# Reading a nanobody interface on a DUF7582 protein

The target, a DUF7582 domain-containing protein from Onygenales: MAEPQRILLDKAKLNQGLAALDAAMGQEPMIYAFSPITMISPGGYPAVAYFQNRSSTEDVDVIIDPEHAVDKDVATAIRNTMKQVGEDLLFGRKWINEDVSMFLTPQARQSLFQDATKQNIVLWDGPHLRVLAAPLEWGLETKLRRLSTTPNHPKVVSDMNDIVVILKFLIDRNGAPLKQNTIQSLNRNGFDVAIKDDVIKKAAAEYQAQYGTQPFC

The starting nanobody: QVQLVESGGGVVQTGDSLMLSCTVSGHTSDVKAVGWFRQTPRKQREFVAAIGVKDYITIYGNSVKGRFTVSRDNAKNMVYLRMNSLKPEDTAVYFCAVLMKGYLSVTYPENYDYWGQGTQVTVSS

In silico complex, binder last:
């Protein structure tokens, strides 16, 4: 089930890919008519492009605006354009993909899109394509949950680094430590298991080691 | 083009644990997720759990979260469903299935492309 090795996308390759995608979307009449198409992206793309705590990522995860994702013709054109750009740049067909969407209900996709719009962290802004960071609380939830359910995952170190950076941003925005019960009870879909206490304690310890303060109250 | 075979079903007592296995074979390069569903007579298939191939992300139905764990072994192309604290209400035929399109939700059975034949789990009171 594992895929072959993928090219890693640093900031320069991400900019090259998104610029090519933006331009290609402008050449497709079905897509151009609704420009700009908005997407939201969690995970590695914000980590490389916005937080800069990672030098590269394996792919760009996106959720396409639900308004356009339900239109079969528009969505197919976008998906084909994403794959073709990957082939043309030798990044592979899966360099940008919607795989994160399969773990979300339609209601959660809609609410995440609305919350990302309010958050307004812009990762890419071109004439045909706009990419926003997904809500950072959701990114935090998913990484904490992965550490809770799969503690020996190969990406444990990078997940913890991302968690600490996201916590710093959320605390700075909040002006105070975050309420632990609020973070630990995050469950966007309602389907997910609780985040384990030992994972919360590890994240707090790592945050304190790096920033010298407690992340939770 | 993808074949799935469930195993590990059987008869157990309330409170027992059981582990189901799903062997995934064939053309697996496009598999995005493996899901577990269950069905009782005269009812629709109920979503139980799913695991993503790329990111190991797991998601659980409300009736089983906290009790069931889905995991995978890439070396053997196997996906497991560990079922703890079993109740009579967990009695069903359990199916594994593969989802090939990452933009479709793992929670809807109609989104899955290939299905196993199912394995019976019976929990005695």

The target site combined hydrophobic residues (M102, F103, F191, V193), acidic ones (D59, D61, D99) and basic ones (K94, R109, R146). All structures and effects on binding here were predicted, so they are plausible guesses rather than measurements.

Numbering is sequential along each chain, and residues belong to the nanobody unless marked as the target's. Each variant was made from, and compared with, the best design so far, the incumbent.

## Across the three loops

The first variant combined K32F and Y56L. In CDR1, K32 had formed a salt bridge with target D99 and touched target M102; in CDR2, Y56 had rested against target H153. The variant ranked far lower and could not be placed reliably on the target. Losing the charge pair may have contributed, but neither change was isolated.

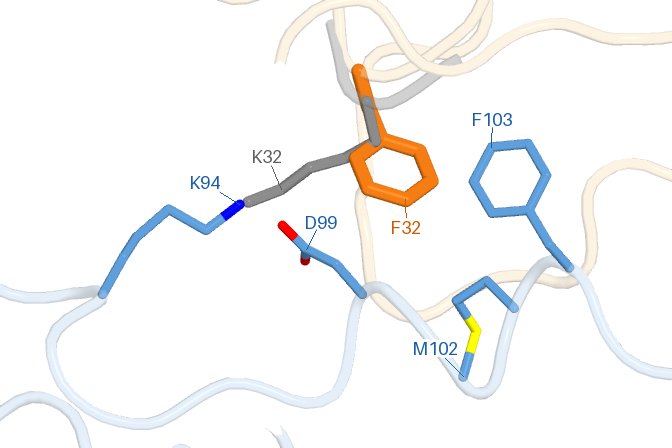
K32F near target K94, D99, M102 and F103, with the old side chain gray, the new one orange and the target blue. Throughout, dashed lines are the polar contacts of just the one model drawn; the text counts only contacts that most of the models share.

T28I in CDR1 and Y108D in CDR3 altered residues that had only grazed target M1 and P106, respectively. The modelled interface improved, making this the incumbent. Neither new residue held a steady contact, so the contacts left the gain unexplained.

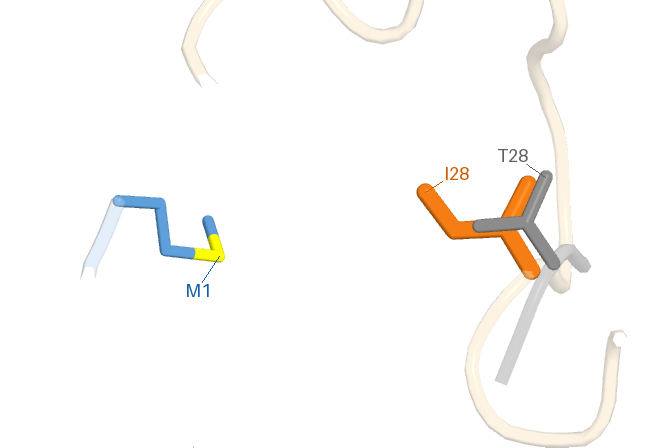
T28I beside target M1.

S105R lengthened a CDR3 residue that had lightly touched target M102, L104 and R109. The ranking hardly moved, and the incumbent stayed. Arginine hydrogen-bonded to the backbone of target L104 and lay against target T105 and P106, gains perhaps offset by the loss of Y103's backbone bond to target R109.

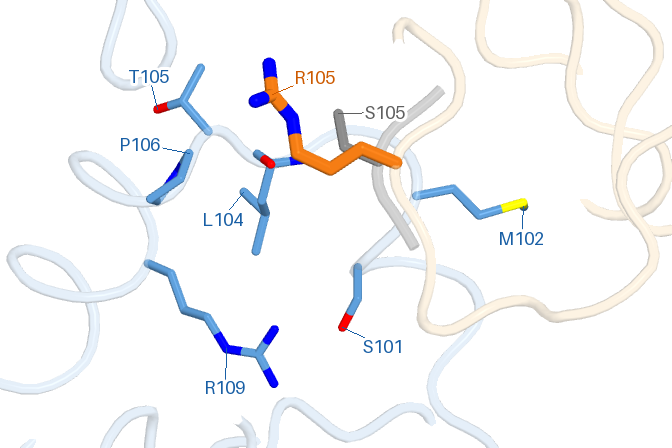
S105R among target L104, T105, P106 and R109.

L99F enlarged a CDR3 side chain resting on target M102. This variant was predicted to bind worse. The ring kept that contact, but A33 lost its own with the same methionine, and salt bridges from D30 to target K94 and K54 to target D61 disappeared. Despite new contacts elsewhere, the bulk probably disturbed the fit.

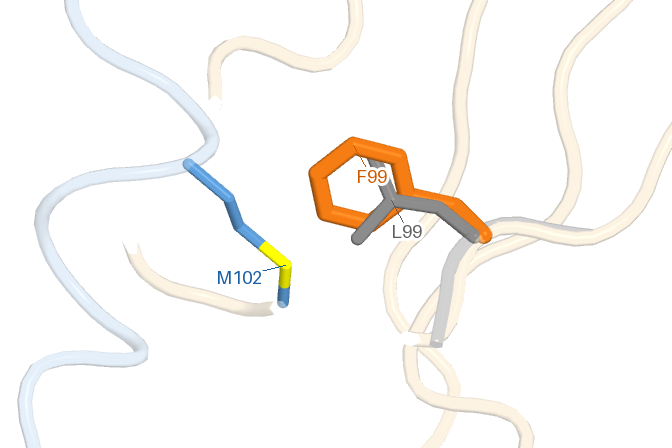
L99F beside target M102.

Y56I, I59V and S105N came together. Y56 had contacted target H153 and P154, I59 target F103 and F191, while S105 had skimmed the surface. The modelled interaction got weaker. I56 moved to target T150, V59 kept both partners, and N105 bonded to the backbone of target M102 and L104. Meanwhile K54 lost its bonds to target N97 and D99, a possible cost not traceable to one change.

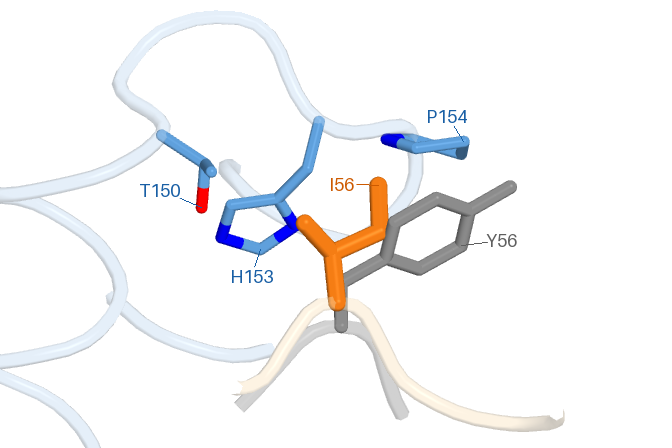
Y56I near target T150, H153 and P154.

Next came the reversion I28T, with M100E and T107L in CDR3. Of the old residues, only T107 had a steady partner, target F191. The variant ranked higher and became the incumbent. L107 still met target F191, T28 brushed target M1, and E100 made no lasting contact. Leucine may suit an aromatic neighbour better than polar threonine does, although it was never tested alone.

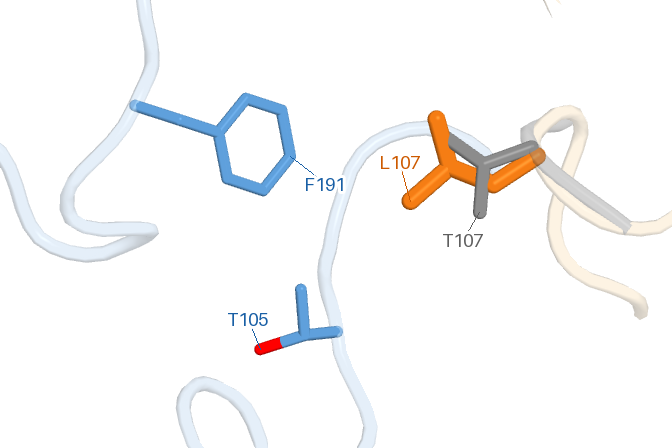
T107L near target T105 and F191.

## CDR2 and its neighbours

G52T, K54L and I57E all fell in CDR2. G52 had grazed target F103, and I57 had leaned on it. K54 had formed salt bridges with target D59, D61 and D99, hydrogen-bonded to target N97 and touched target R6. The modelled interface deteriorated sharply. T52 and E57 contacted target F103, and E57 paired with target R146, but L54 retained only target R6. Removing the positive charge from an acidic cluster was a likely contributor.

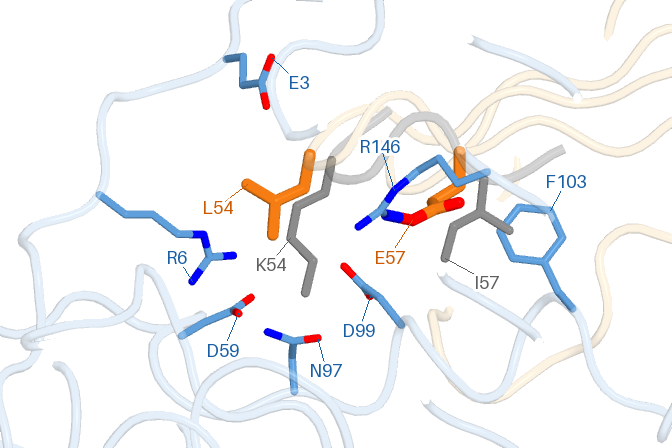
K54L and I57E with target R6, D59, N97, D99, F103 and R146.

S29D, T58A and L104S spanned all three loops. The S29 backbone had hydrogen-bonded to target K94, and T58 to target T149; L104 had just reached target M102 and R109. This combination ranked lower. D29 preserved the backbone bond and S104 remained marginal, but A58 lost its hydrogen bond, and framework residues Y60 and K65 left target V193. The threonine hydroxyl may have helped seat that edge.

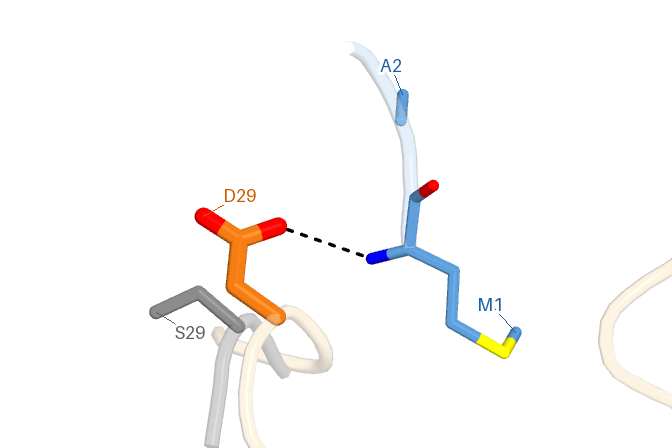
S29D near target M1 and A2.

G52R and K101H replaced residues in faint contact with target F103 and M102, respectively. The pair was predicted to bind far worse. H101 had no steady partner, while R52 bonded to the backbone of target D99 and pressed against target M102 and F103. K32 and A33 lost that methionine, suggesting that arginine gained its contacts by displacing others.

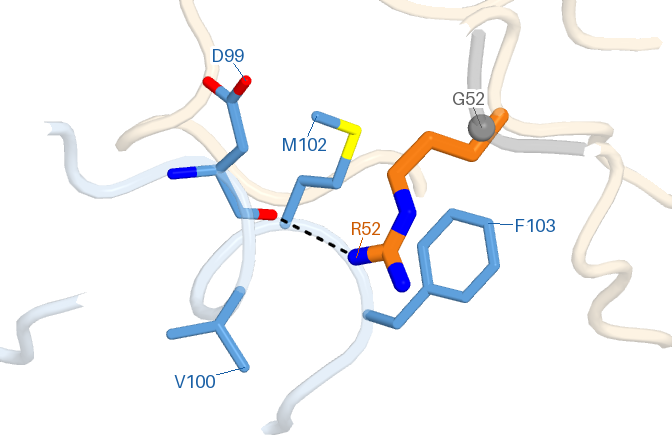
G52R among target D99, M102 and F103.

## Around target M102 and F103

S105F placed an aromatic ring where serine had made glancing contact with target M102, L104 and R109. The modelled interaction got stronger, and this became the incumbent. F105 lay against target F103, L104 and T105, with no contacts lost elsewhere. The gain belonged to this single change and probably came from burying nonpolar surface. Size alone seemed insufficient, since arginine had brought no benefit.

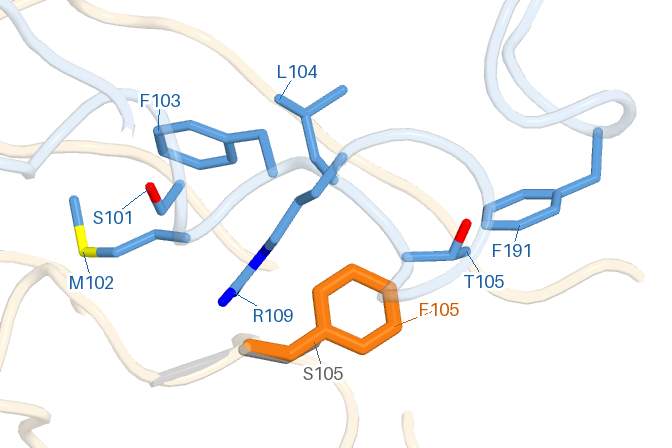
S105F beside target F103, L104 and T105.

I57Y and I59W introduced rings into CDR2, where the isoleucines had touched target F103 and F191, respectively. The variant ranked far lower, with no dependable binding pose. Crowding is a plausible reason, but there were no reliable contacts to confirm it.

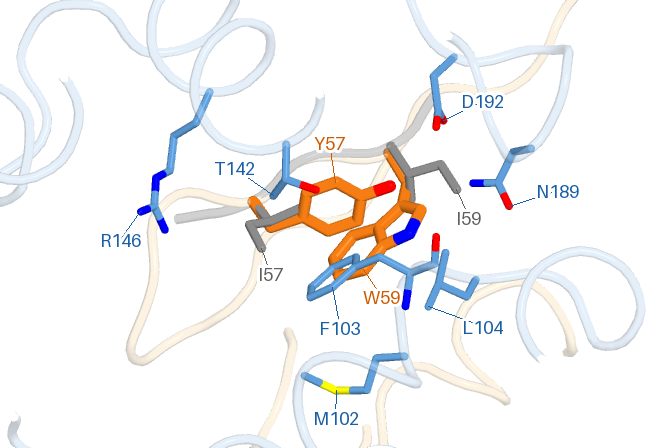
I57Y and I59W laid onto the earlier design's pose, near target F103, R146, N189 and D192.

G102L and F105V changed CDR3, where G102 had shared a backbone-to-backbone hydrogen bond with target M102 and F105 had covered target F103, L104 and T105. Predicted binding was far worse, and the complex had no trustworthy arrangement. Leucine may have obstructed the close backbone approach while valine covered less surface.

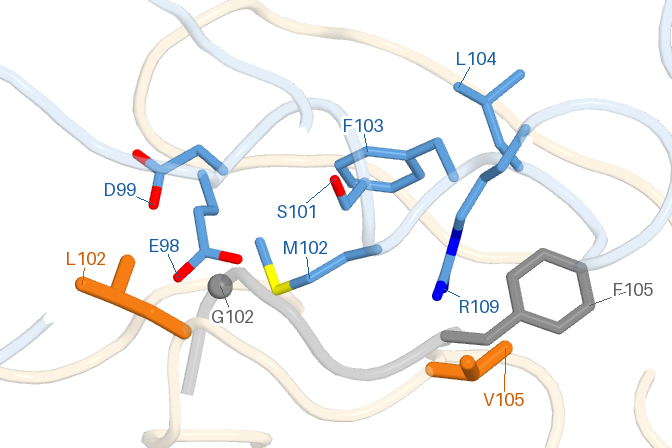
F105V and G102L near target D99, M102, F103 and L104.

G26W and G102F replaced two glycines, the first without a steady partner in CDR1, the second bonded to the backbone of target M102. The modelled interface deteriorated greatly. W26 made no stable contact. F102 met target E98 and D99 but lost the backbone bond, while L99 left target M102 and Y103 left target E98. The ring probably pushed CDR3 out of position.

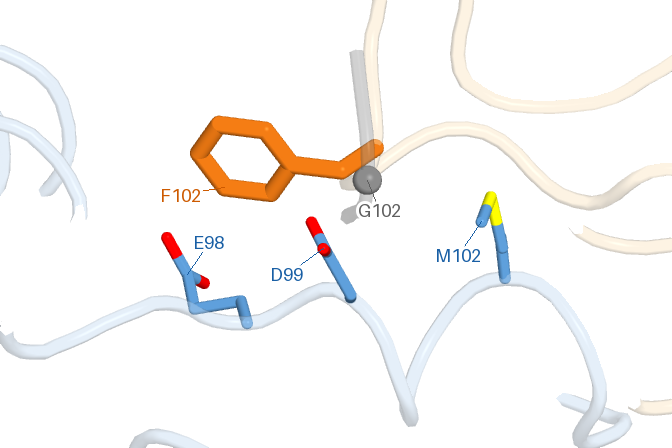
G102F with target E98, D99 and M102.

G26A and G102S put smaller side chains at the same positions, one free and one bonded to target M102. They came with Y103V, whose tyrosine had rested on target R79 and E98. The result ranked lower. A26 stayed free, and S102 lost the backbone bond. V103 exchanged target R79 for target M102 while keeping its other partners, and K32 and K54 lost their salt bridges to target D99. Even serine may have been too large at 102, though losing the tyrosine could also have mattered.

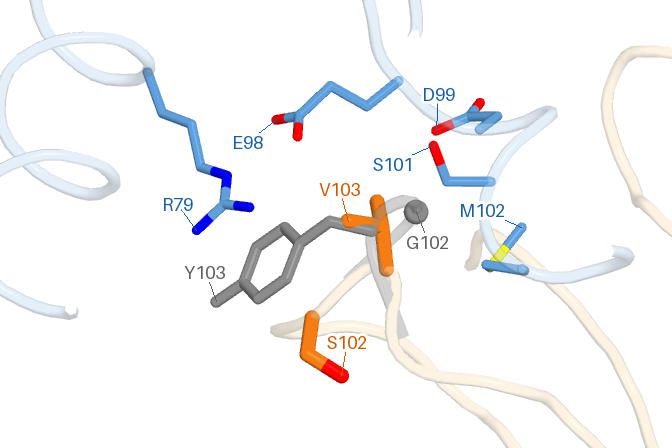
Y103V and G102S near target R79, E98, D99 and M102.

T28I and L99D changed one residue with no steady partner and another that had leaned on target M102. The modelled interaction weakened. I28 stayed free, the new aspartate scarcely reached the methionine, and G102's backbone bond switched from target M102 to target D99. Since T28I had earlier accompanied a gain, putting charge at a hydrophobic contact was the likelier cause.

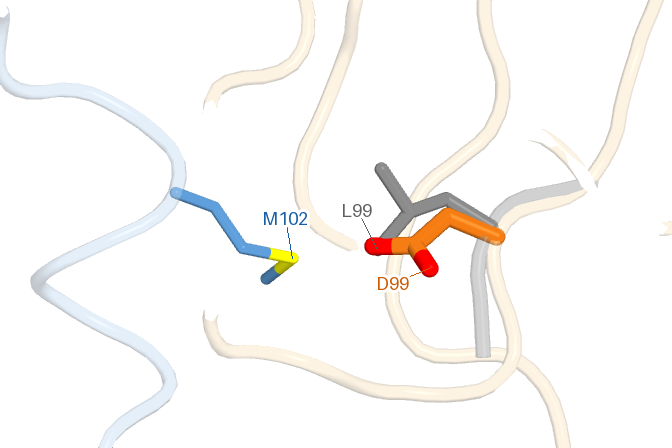
L99D beside target M102.

G52N, T58V and G102S altered a light contact with target F103, a hydrogen bond to target T149 and the backbone bond to target M102. The variant ranked far lower. N52 settled against target F103, as did A33 and A50, but both hydrogen bonds vanished, along with salt bridges from D30 to target K94 and K32 to target D99. This suggested a shifted interface, with no single change identifiable as the cause.

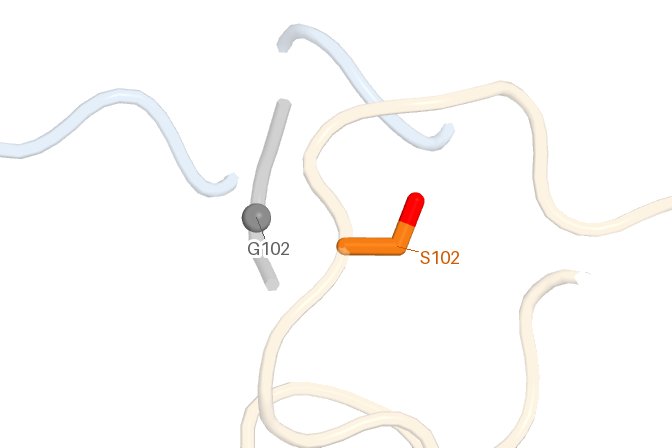
G102S, with the old binder laid onto the new pose and no target residue close enough to draw.

## CDR1 beside target D99

K32L replaced the lysine that had touched target D99 and M102 and formed a salt bridge with the former. Predicted binding was about the same, so the incumbent stayed. Leucine touched both residues without the charge pair. S29 and D30 lost their bonds to target K94, and K54 its bridge to target D61, while T28 gained target M1 and D55 target F103. Retained and added packing may have compensated. Charge loss alone therefore seemed unlikely to explain the earlier K32F and Y56L result.

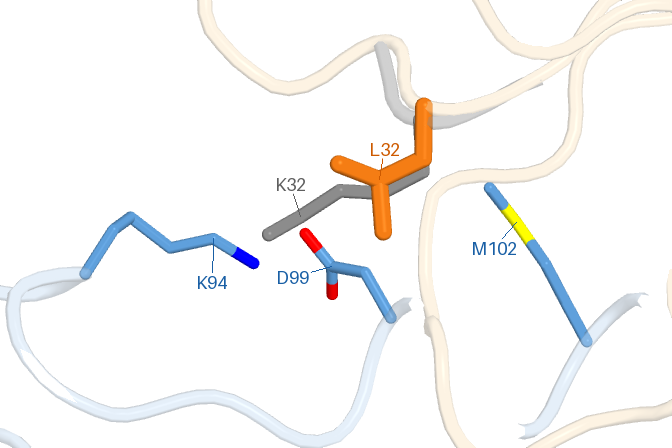
K32L near target K94, D99 and M102.

## The whole interface

The best design carried M100E, S105F, T107L and Y108D. It ranked far higher than the start and had a confidently predicted interface.

Its sequence: QVQLVESGGGVVQTGDSLMLSCTVSGHTSDVKAVGWFRQTPRKQREFVAAIGVKDYITIYGNSVKGRFTVSRDNAKNMVYLRMNSLKPEDTAVYFCAVLEKGYLFVLDPENYDYWGQGTQVTVSS

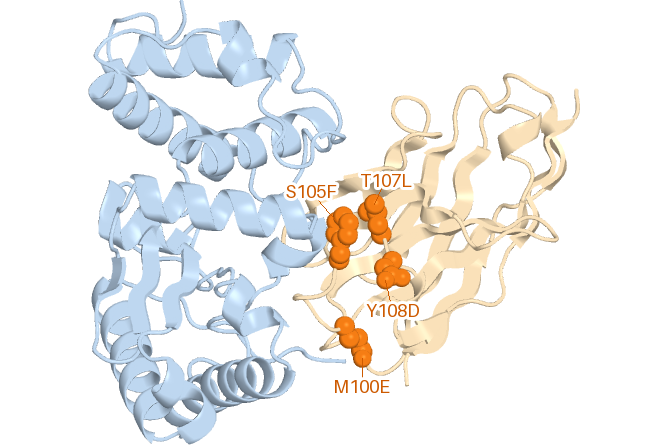
The final complex, with the target pale blue, the nanobody pale orange and side chains differing from the start as orange spheres.

The predictions favored close hydrophobic cover of target M102, F103 and F191, supplied by A33, I57, I59, L99, F105 and V106. The clearest evidence supported phenylalanine at 105 and a medium-sized aliphatic side chain at 99. Position 32 accepted either lysine or leucine.

Less directly, because the changes came in groups, they favored a positive K54 facing target D59, D61 and D99, a hydroxyl at 58 for target T149, and tyrosines at 56 and 103. They also favored glycine at 52 and 102, where the loops approached the target closely.

They argued against extra bulk or negative charge at 99, large rings at 57 and 59 together, and new contacts gained by displacing the existing backbone bonds and packing around target M102.